# Changes to a minibinder against a Sphingobacterium mobile element protein

The target is a mobile element protein from Sphingobacterium sp. JB170, or possibly one domain of it: MDKYSTISYRTNRYSVPDRLVGKFIHVKILSRRIQIFELNDIVASHERSYKTHQWVICIEHYLRTFKQKPGALSGSVALASSVYLKQLFLTHFENEARDFIDLLDYCHKNQINNEQLEAVVNRLNASGVRQLSTEMIIVLLGNQSIPTPPIPFDHIAHLSKKQLSEQTSLLN

The starting design is a minibinder of 77 residues: SSEVEELIADFPEELQEIVLEAYERYLETGEPTGVLVKVYEDDDEDEEPRYVLDARIENGFLQIPYSSAEAEALLNQ

In silico complex, binder last:
């Protein structure tokens, strides 16, 4: 898909957050890790591959691109780099790329790995749900013990006012 | 390009790839770009890196300061 969001080292490609394409980056090549920095902030860390011609891809590095061009997801190297995510997409999200991108974004923001995601998907499939959606998956992910940062007090007040307005509208 | 490839031909091949990728990004965006690469012998960042490559591409020029332990990398530090 796009070597523009990768750095090559010894025939292996390592993804870089797509917002950093064309910007200055600092790359530390260690024996077990490849680390990418924006100034002094680490923005990516990959397990170093000693194979050849491998793509070490973190799909969240491409979410900004996919949000702008959802049709690019299905044929992307980023999706192909994860057997599980590609299978999940083809099974439940093939015609719902935007919904799948929302799921990936949620998982990234909440530090949910593929094992946690697969566990929730398996529970839904076992319960007889044939067609999954991001909304269904997020509900179950949110019910597991995955901490979220507390909402600041001023933010909570704004949300409460919005919720009251919507509930009043529904009662009419 | 072949001209960039000639300029970096004496670099380790793995660092040549990094320079070529950065140059290709510059050609596509037209924006100044660059990459600082530090290669270490192990995971101990407190030791000196084995190689340091500071590739900068702007205004149609490629600047690629390069040093290694073998090439007196300490002269610039």
């Amino acid at each position: 898909m796009d070597k523009y969001s990768t750095i090559s080292y010894r025939t292996n490609r390592y993804s870089v957050p797509d917002r950093l394409v064309g910007k200055f980056i600092h790359v530390k090549i260690l024996s077990r890790r490849i680390q990418i920095f924006e100034l002094n902030d680490i923005v990516a860390s990959h397990e170093r591959s000693y194979k050849t011609h491998q793509w070490v891809i973190c799909i969240e590095h491409y979410l900004r691109t996919f949000k702008q061009k959802p049709g690019a997801l299905s044929g992307s190297v980023a999706l192909a780099s994860s057997v599980y995510l590609k299978q999940l997409f083809l099974t439940h999200f093939e015609n719902e790329a935007r919904d799948f991108i929302d799921l990936l974004d949620y998982c990234h923001k909440n530090q949910i790995n593929n094992e946690q995601l697969e566990a929730v998907v398996n529970r839904l499939n076992a319960s007889g749900v044939r067609q999954l959606s991001t909304e269904m998956i997020i509900v179950l992910l949110g019910n597991q013990s995955i901490p979220t940062p507390p909402i600041p007090f001023d933010h909570i007040a704004h949300l409460s006012k919005k919720q009251l307005s919507e509930q009043t509208s529904l009662l009419n | 390009s072949s001209e960039v490839e000639e300029l970096i031909a004496d670099f380790p091949e793995e660092l040549q790839e990094i320079v070529l990728e950065a140059y290709e990004r510059y050609l596509e965006t037209g924006e100044p770009t660059g990459v600082l690469v530090k290669v270490y012998e192990d995971d101990d960042e407190d030791e000196e890196p084995r190689y340091v490559l500071d590739a900068r591409i702007e205004n149609g020029f490629l600047q690629i300061p390069y040093s290694s332990a073998e090439a007196e990398a300490l002269l610039n530090q």

The site centres on an exposed target strand, Ile25 to Ile29, which pairs backbone to backbone with the binder's first strand. The binder's second helix lies against target Tyr4, Ser8 and Tyr9 and the basic Lys3, Arg10 and Arg13. An acidic binder loop reaches target Lys28, Ser31 and Arg32.

All structures and outcomes here are computed from predictions of the interface, not measured. Each mutant changes the binder and is compared with the template, the best design so far.

## Aspartate in place of Glu21, isoleucine in place of Pro65

Glu21, on the second helix, forms a salt bridge with target Arg13, while Pro65 sits in a loop with no lasting target contact. The pair is expected to help, and this mutant becomes the template. The shorter Asp21 keeps the bridge and Ile65 makes no steady contact, so the contacts do not explain the gain.

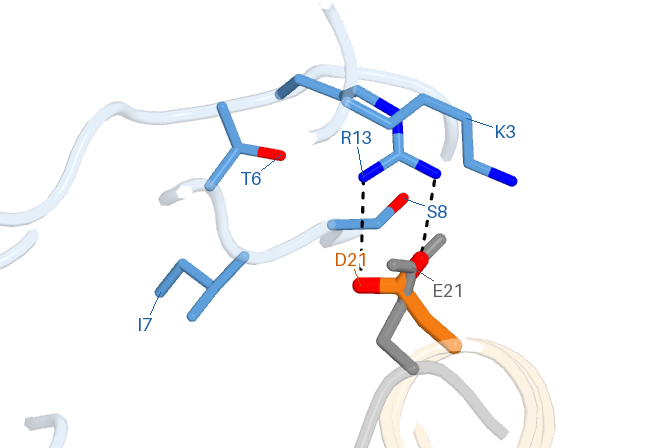
Aspartate in place of Glu21 near target Ser8 and Arg13, with the old side chain gray, the new one orange and target residues blue. In every panel, a dashed line is a polar contact in that particular model; the text goes by what most predictions agree on, which may be fewer bonds.

## Aspartate in place of Glu45

In the acidic loop, Glu45 rests against target Lys28 and pairs with its charge. Shortening it is expected to help, and Asp45 is carried forward.

The salt bridge survives and the binder shifts. Its Asp42 gains a backbone hydrogen bond with target Ser31, its Asp43 trades some bonding to Ser31 for the backbone of target Arg33, and its Val35 eases off target Ile25. The shorter acid probably lets the loop sit better.

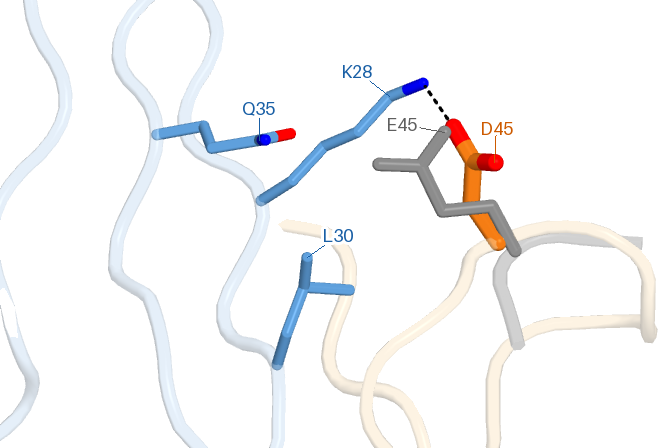
Aspartate in place of Glu45, beside target Lys28, Leu30 and Gln35.

## Glutamate in place of Arg25, serine in place of Val35

Arg25, on the second helix, only grazes target Met1, Lys3 and Thr6. Val35, on the first strand, brushes target Phe24, Ile25 and Val27. These changes are expected to hurt badly, and the template stays. The mutant cannot be placed reliably on the target. Serine may weaken the pairing strand, though the charge reversal could also be responsible.

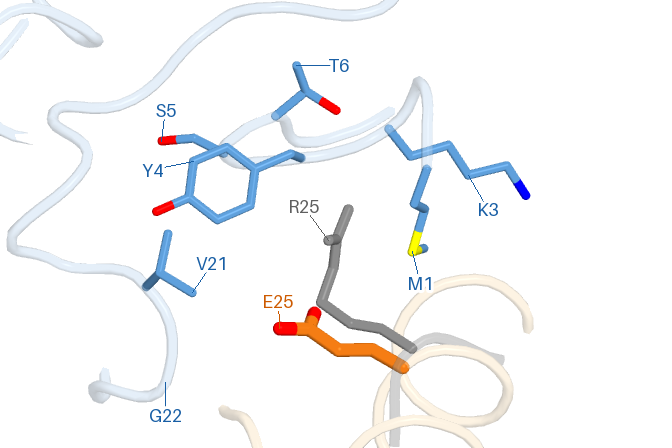
Glutamate in place of Arg25, laid onto the template's pose near target Met1, Lys3 and Thr6.

## Valine in place of Glu14, threonine in place of Asp43

Glu14, on the second helix, lies against target Tyr9 and forms a salt bridge with Arg10. Loop residue Asp43 hydrogen-bonds along target Ser31 to Arg33. The mutant is set aside, as its changes are expected to hurt severely. No dependable binding mode emerges, plausibly because acids are removed from two basic patches at once.

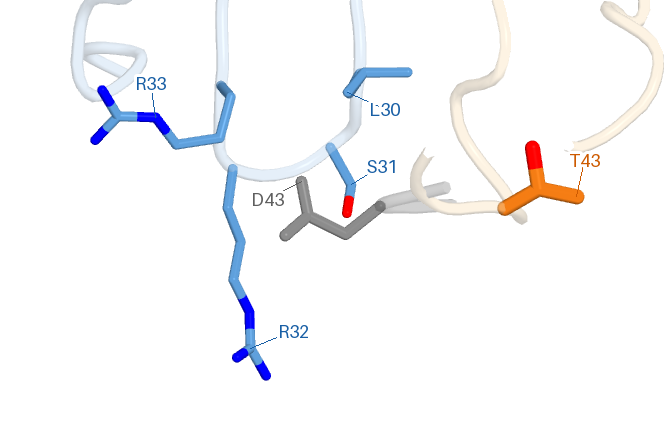
Threonine in place of Asp43, overlaid on the template's pose beside target Leu30 to Arg33.

## Alanine in place of both Lys38 and Tyr40

Both residues belong to the pairing strand, with Lys38 lying over target His26 and Tyr40 over target Lys28 and Leu30. Trimming them is expected to hurt greatly, and neither alanine is kept. The binder's position becomes uncertain. Alanine can make the same backbone bonds, which suggests that the pairing also needs support from at least one of these side chains.

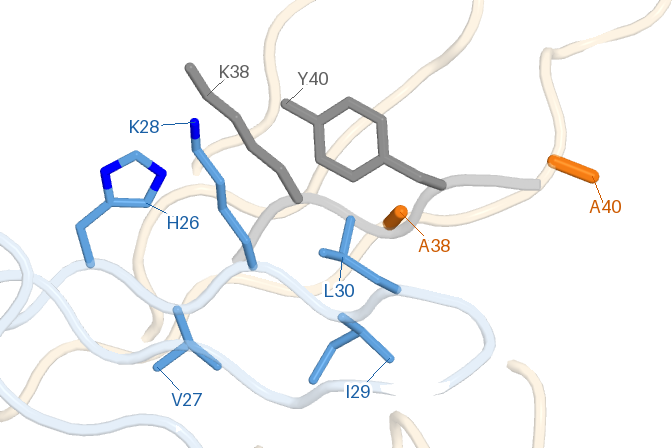
Alanines in place of Lys38 and Tyr40, laid onto the template's pose along target His26 to Leu30.

## Tyrosine in place of Asp42, glutamate in place of Asp43

Both loop aspartates bond to target Ser31 through their backbones, and Asp43 also reaches the backbone of target Arg32 and Arg33. Together the changes are expected to hurt badly, so the template stands. There is no convincing complex to inspect. A bulky ring beside a lengthened acid may distort the loop, but this mutant cannot separate the two.

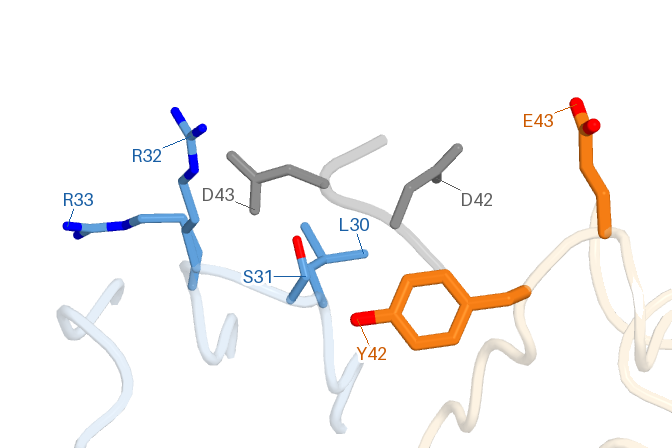
Tyrosine in place of Asp42 and glutamate in place of Asp43, overlaid on the template's pose near target Ser31 to Arg33.

## Arginine in place of Glu24, serine in place of Asp43

Glu24, on the second helix, forms a salt bridge with target Lys3, while Asp43 holds the target loop around Arg32. This combination is expected to hurt a great deal and is dropped. The prediction finds no trustworthy placement. Losing two acids and adding a positive charge probably suits this basic surface poorly.

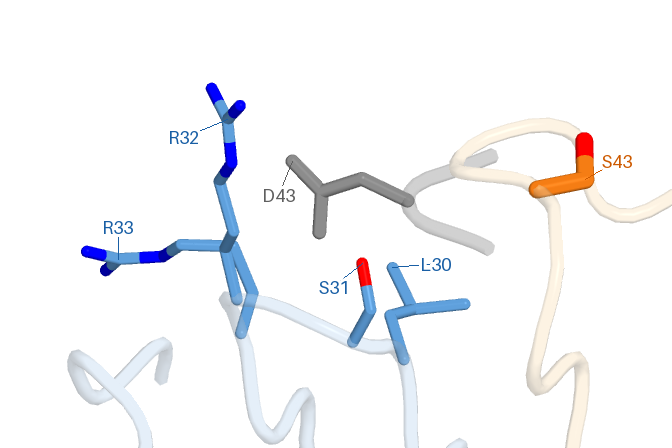
Serine in place of Asp43, laid onto the template's pose beside target Leu30 to Arg33.

## Isoleucine in place of Val37, phenylalanine in place of Arg56

Val37, on the first strand, lightly touches target Val27 and Ile29, and Arg56, on the second, leans on target Phe24. The changes are expected to hurt severely and go no further. With the docking unresolved, contacts offer no explanation. Crowding at the strand junction and loss of the arginine are both possible causes.

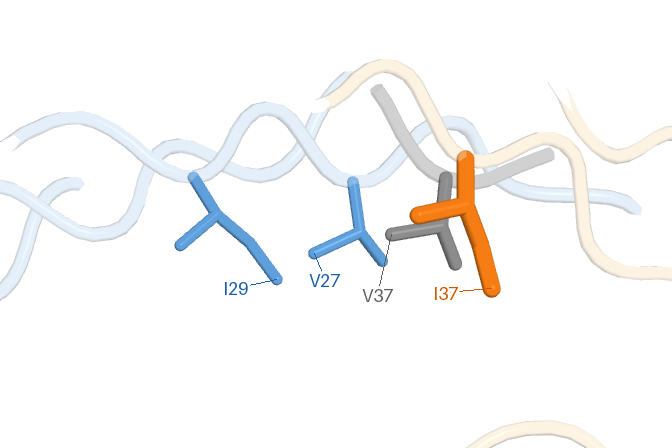
Isoleucine in place of Val37, with target Val27 and Ile29.

## Leucine in place of Val35, glutamate in place of Asp43

Val35 skims the hydrophobic patch around target Ile25, and Asp43 bonds along target Ser31 to Arg33. Lengthening both is expected to help, giving a new template.

Leu35 now packs against target Ile25. Glu43 keeps the aspartate's contacts, adds hydrogen bonds to target Ser31 and reaches target Leu30. Elsewhere, binder Glu31 and Pro32 settle against target Val21 and Gly22, respectively. Extra reach with unchanged chemistry seems useful, though neither change can take sole credit. Since Glu43 is accommodated here, Tyr42 looks the likelier cause of the earlier loss.

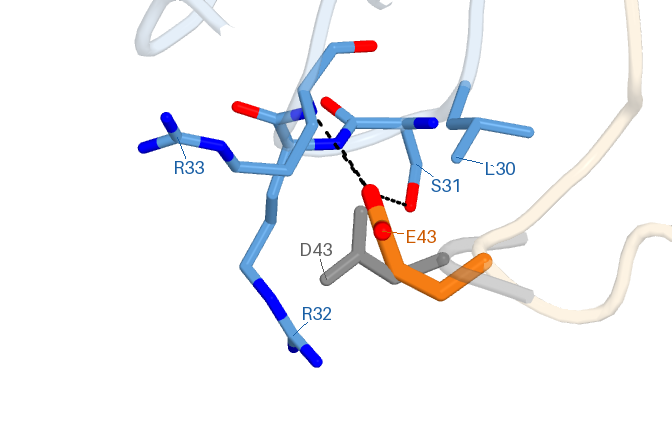
Glutamate in place of Asp43, against target Leu30, Ser31, Arg32 and Arg33.

## Tyrosine in place of both Glu17 and Leu35

From the second helix, Glu17 hydrogen-bonds to target Ser8 and the backbone of Arg10 and Thr11. Leu35 rests on target Ile25. The tyrosines are expected to hurt greatly and are not retained. The binder adopts a different pose in which neither ring keeps a target contact. They may be too bulky, and tyrosine cannot reproduce the carboxylate's bonding pattern.

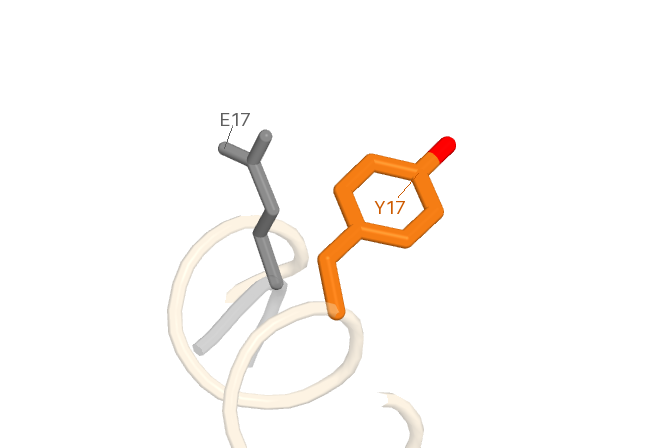
Tyrosine in place of Glu17, with the old binder laid onto the new pose and no target residue close enough to draw.

## Serine in place of Asp21, aspartate in place of Glu43

Asp21 touches target Ser8 and pairs with target Arg13, while Glu43 spans target Leu30 to Arg33. These changes are expected to hurt badly, leaving the template as it is.

The pose shifts, Ser21 loses the salt bridge, and Asp43 gives up target Leu30 and the extra bonds to Ser31. Binder Glu24 regains a bridge to target Lys3, evidently too little to compensate. Aspartate served at position 43 in earlier templates, so the lost charge at 21 may matter more.

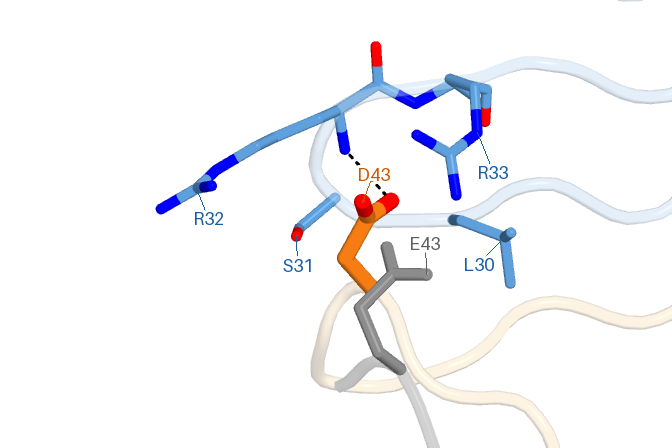
Aspartate in place of Glu43 near target Leu30 to Arg33, with the old binder laid onto the new pose.

## Methionine in place of Glu14, tryptophan in place of Gly34

Glu14 lies against target Tyr9 and Arg10, and Gly34, on the first strand, pairs with the backbone of target Ile25. Replacing them is expected to hurt severely, and the mutant is discarded. No reliable complex is predicted. An indole where there was no side chain could obstruct strand pairing, and losing the acid near target Arg10 may add to the cost.

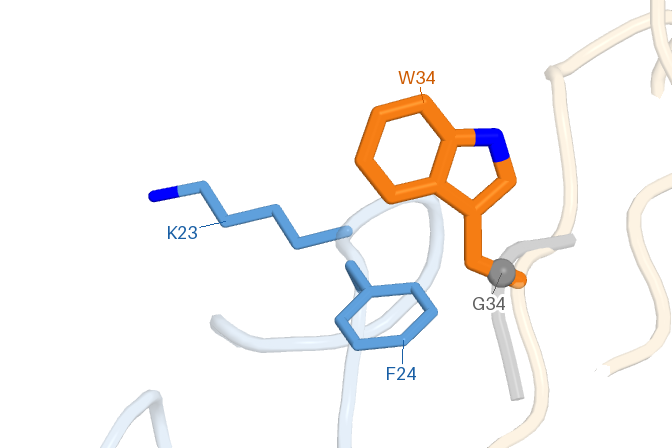
Tryptophan in place of Gly34, overlaid on the template's pose near target Lys23 and Phe24.

## Serine in place of Asp54, phenylalanine in place of Ala55

Neither Asp54 nor Ala55, neighbours on the second strand, makes a persistent target contact. The pair is expected to help, and both changes enter the template.

Ser54 and Phe55 only graze target Phe24, but binder Ile65 now packs against that ring. Binder Glu31 also gains target Tyr4 and binder Leu35 gains target Ile7, while binder Arg25 loses its bond to the backbone of target Lys3. The benefit may be indirect, arising from repacking within the binder.

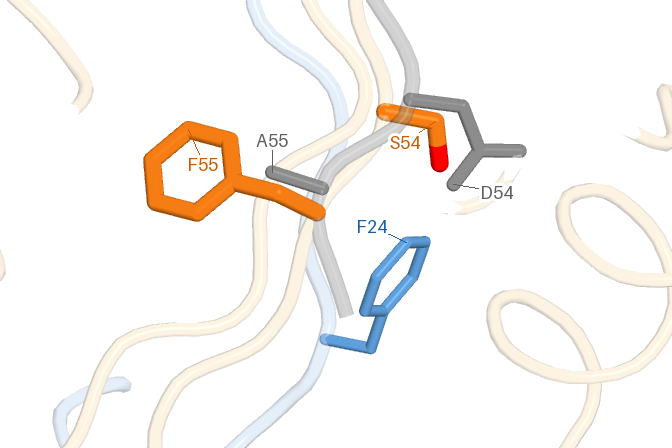
Serine in place of Asp54 and phenylalanine in place of Ala55, beside target Phe24.

## Arginine in place of Ile18, aspartate in place of Glu43

Ile18, on the second helix, sits against target Tyr9, and Glu43 grips the target loop around Ser31. This pair is expected to hurt greatly and is left behind. The binder has no well-defined placement. Arginine puts a positive charge at a hydrophobic contact on a basic surface, and the shorter acid probably weakens the loop's hold as well.

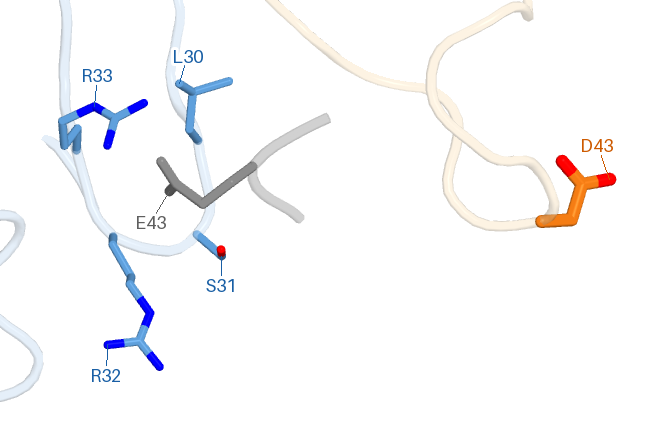
Aspartate in place of Glu43, laid onto the template's pose beside target Leu30 to Arg33.

## Lysine in place of Glu17, asparagine in place of Leu74

Glu17 nestles against target Ser8 to Thr11, and Leu74, on the third helix, touches target Phe24. The changes are expected to hurt, so the template is kept. Neither new residue holds a target contact, and binder Ile18, Asp21 and Arg25 lose packing too. Lysine cannot accept the glutamate's hydrogen bonds, which may loosen the helix, while polar asparagine is probably a poor partner for the ring.

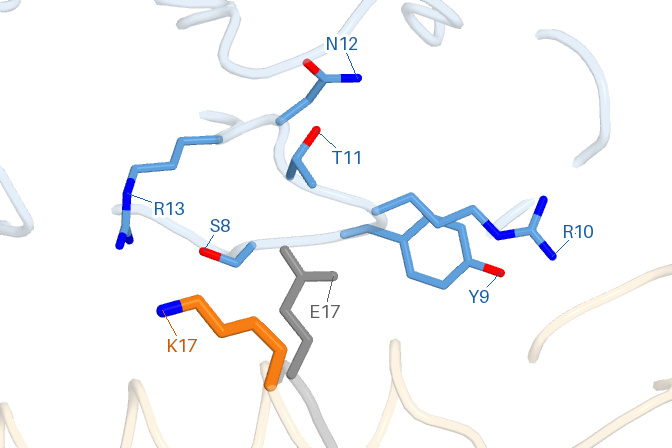
Lysine in place of Glu17, with target Ser8 to Arg13.

## Aspartate in place of Glu31, phenylalanine in place of Leu36

Loop residue Glu31 touches target Tyr4 and Val21 and bonds to the backbone of Ser5. Leu36, in the pairing strand, lies against target Phe24 and His26. Changing both is expected to hurt badly, and neither change is adopted. No credible docking results. Aspartate may fall short of its partners, or phenylalanine may crowd the target's rings.

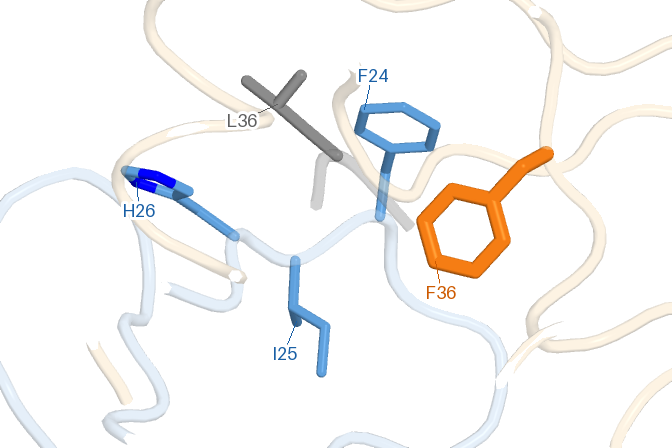
Phenylalanine in place of Leu36, overlaid on the template's pose near target Phe24, Ile25 and His26.

## The final design and what the target wants

The best design carries Asp21, Leu35, Glu43, Asp45, Ser54, Phe55 and Ile65. Together these changes are expected to help greatly relative to the start, and the interface is predicted with confidence.

Final sequence: SSEVEELIADFPEELQEIVLDAYERYLETGEPTGLLVKVYEDEDDDEEPRYVLSFRIENGFLQIIYSSAEAEALLNQ

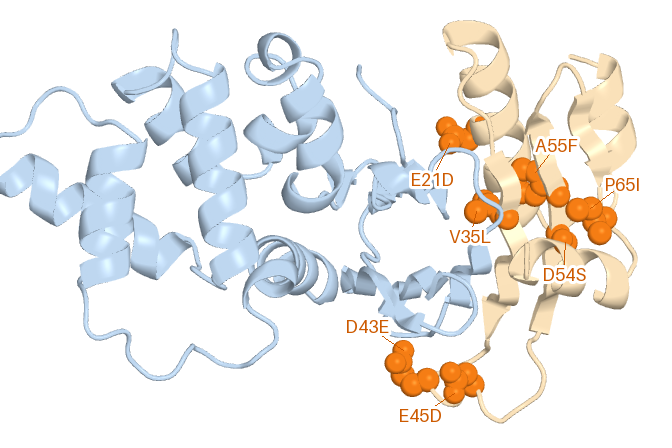
The whole final complex, with the target pale blue, the binder pale orange and side chains that differ from the start as orange spheres.

The predictions favor a binder strand, Gly34 to Tyr40, paired with target Ile25 to Ile29. It fares best with glycine at 34, medium aliphatic side chains at 35 to 37, and substantial ones such as lysine and tyrosine at 38 and 40. Nearby, hydrophobic binder residues Leu36, Ile65, Leu74 and Leu75 gather around target Phe24, with Ser54 and Phe55 favored as a pair.

Around that strand, the models prefer acids of the appropriate length. On the binder's helix, Glu14 meets target Arg10, Glu17 bonds to target Ser8 and the nearby backbone, and Asp21 meets target Arg13, with hydrophobic Ile18 against target Tyr9. In its loops, Glu31 reaches target Tyr4 and Ser5, the long Glu43 spans target Leu30 to Arg33, and the short Asp45 pairs with target Lys28.

The predictions disfavor removing these acids, adding positive charge to the helix face, trimming the strand's side chains, or placing aromatic rings at binder positions 34 to 36 or 42. Only Asp45 was tested alone, so the other preferences are inferences from paired changes and modelled contacts.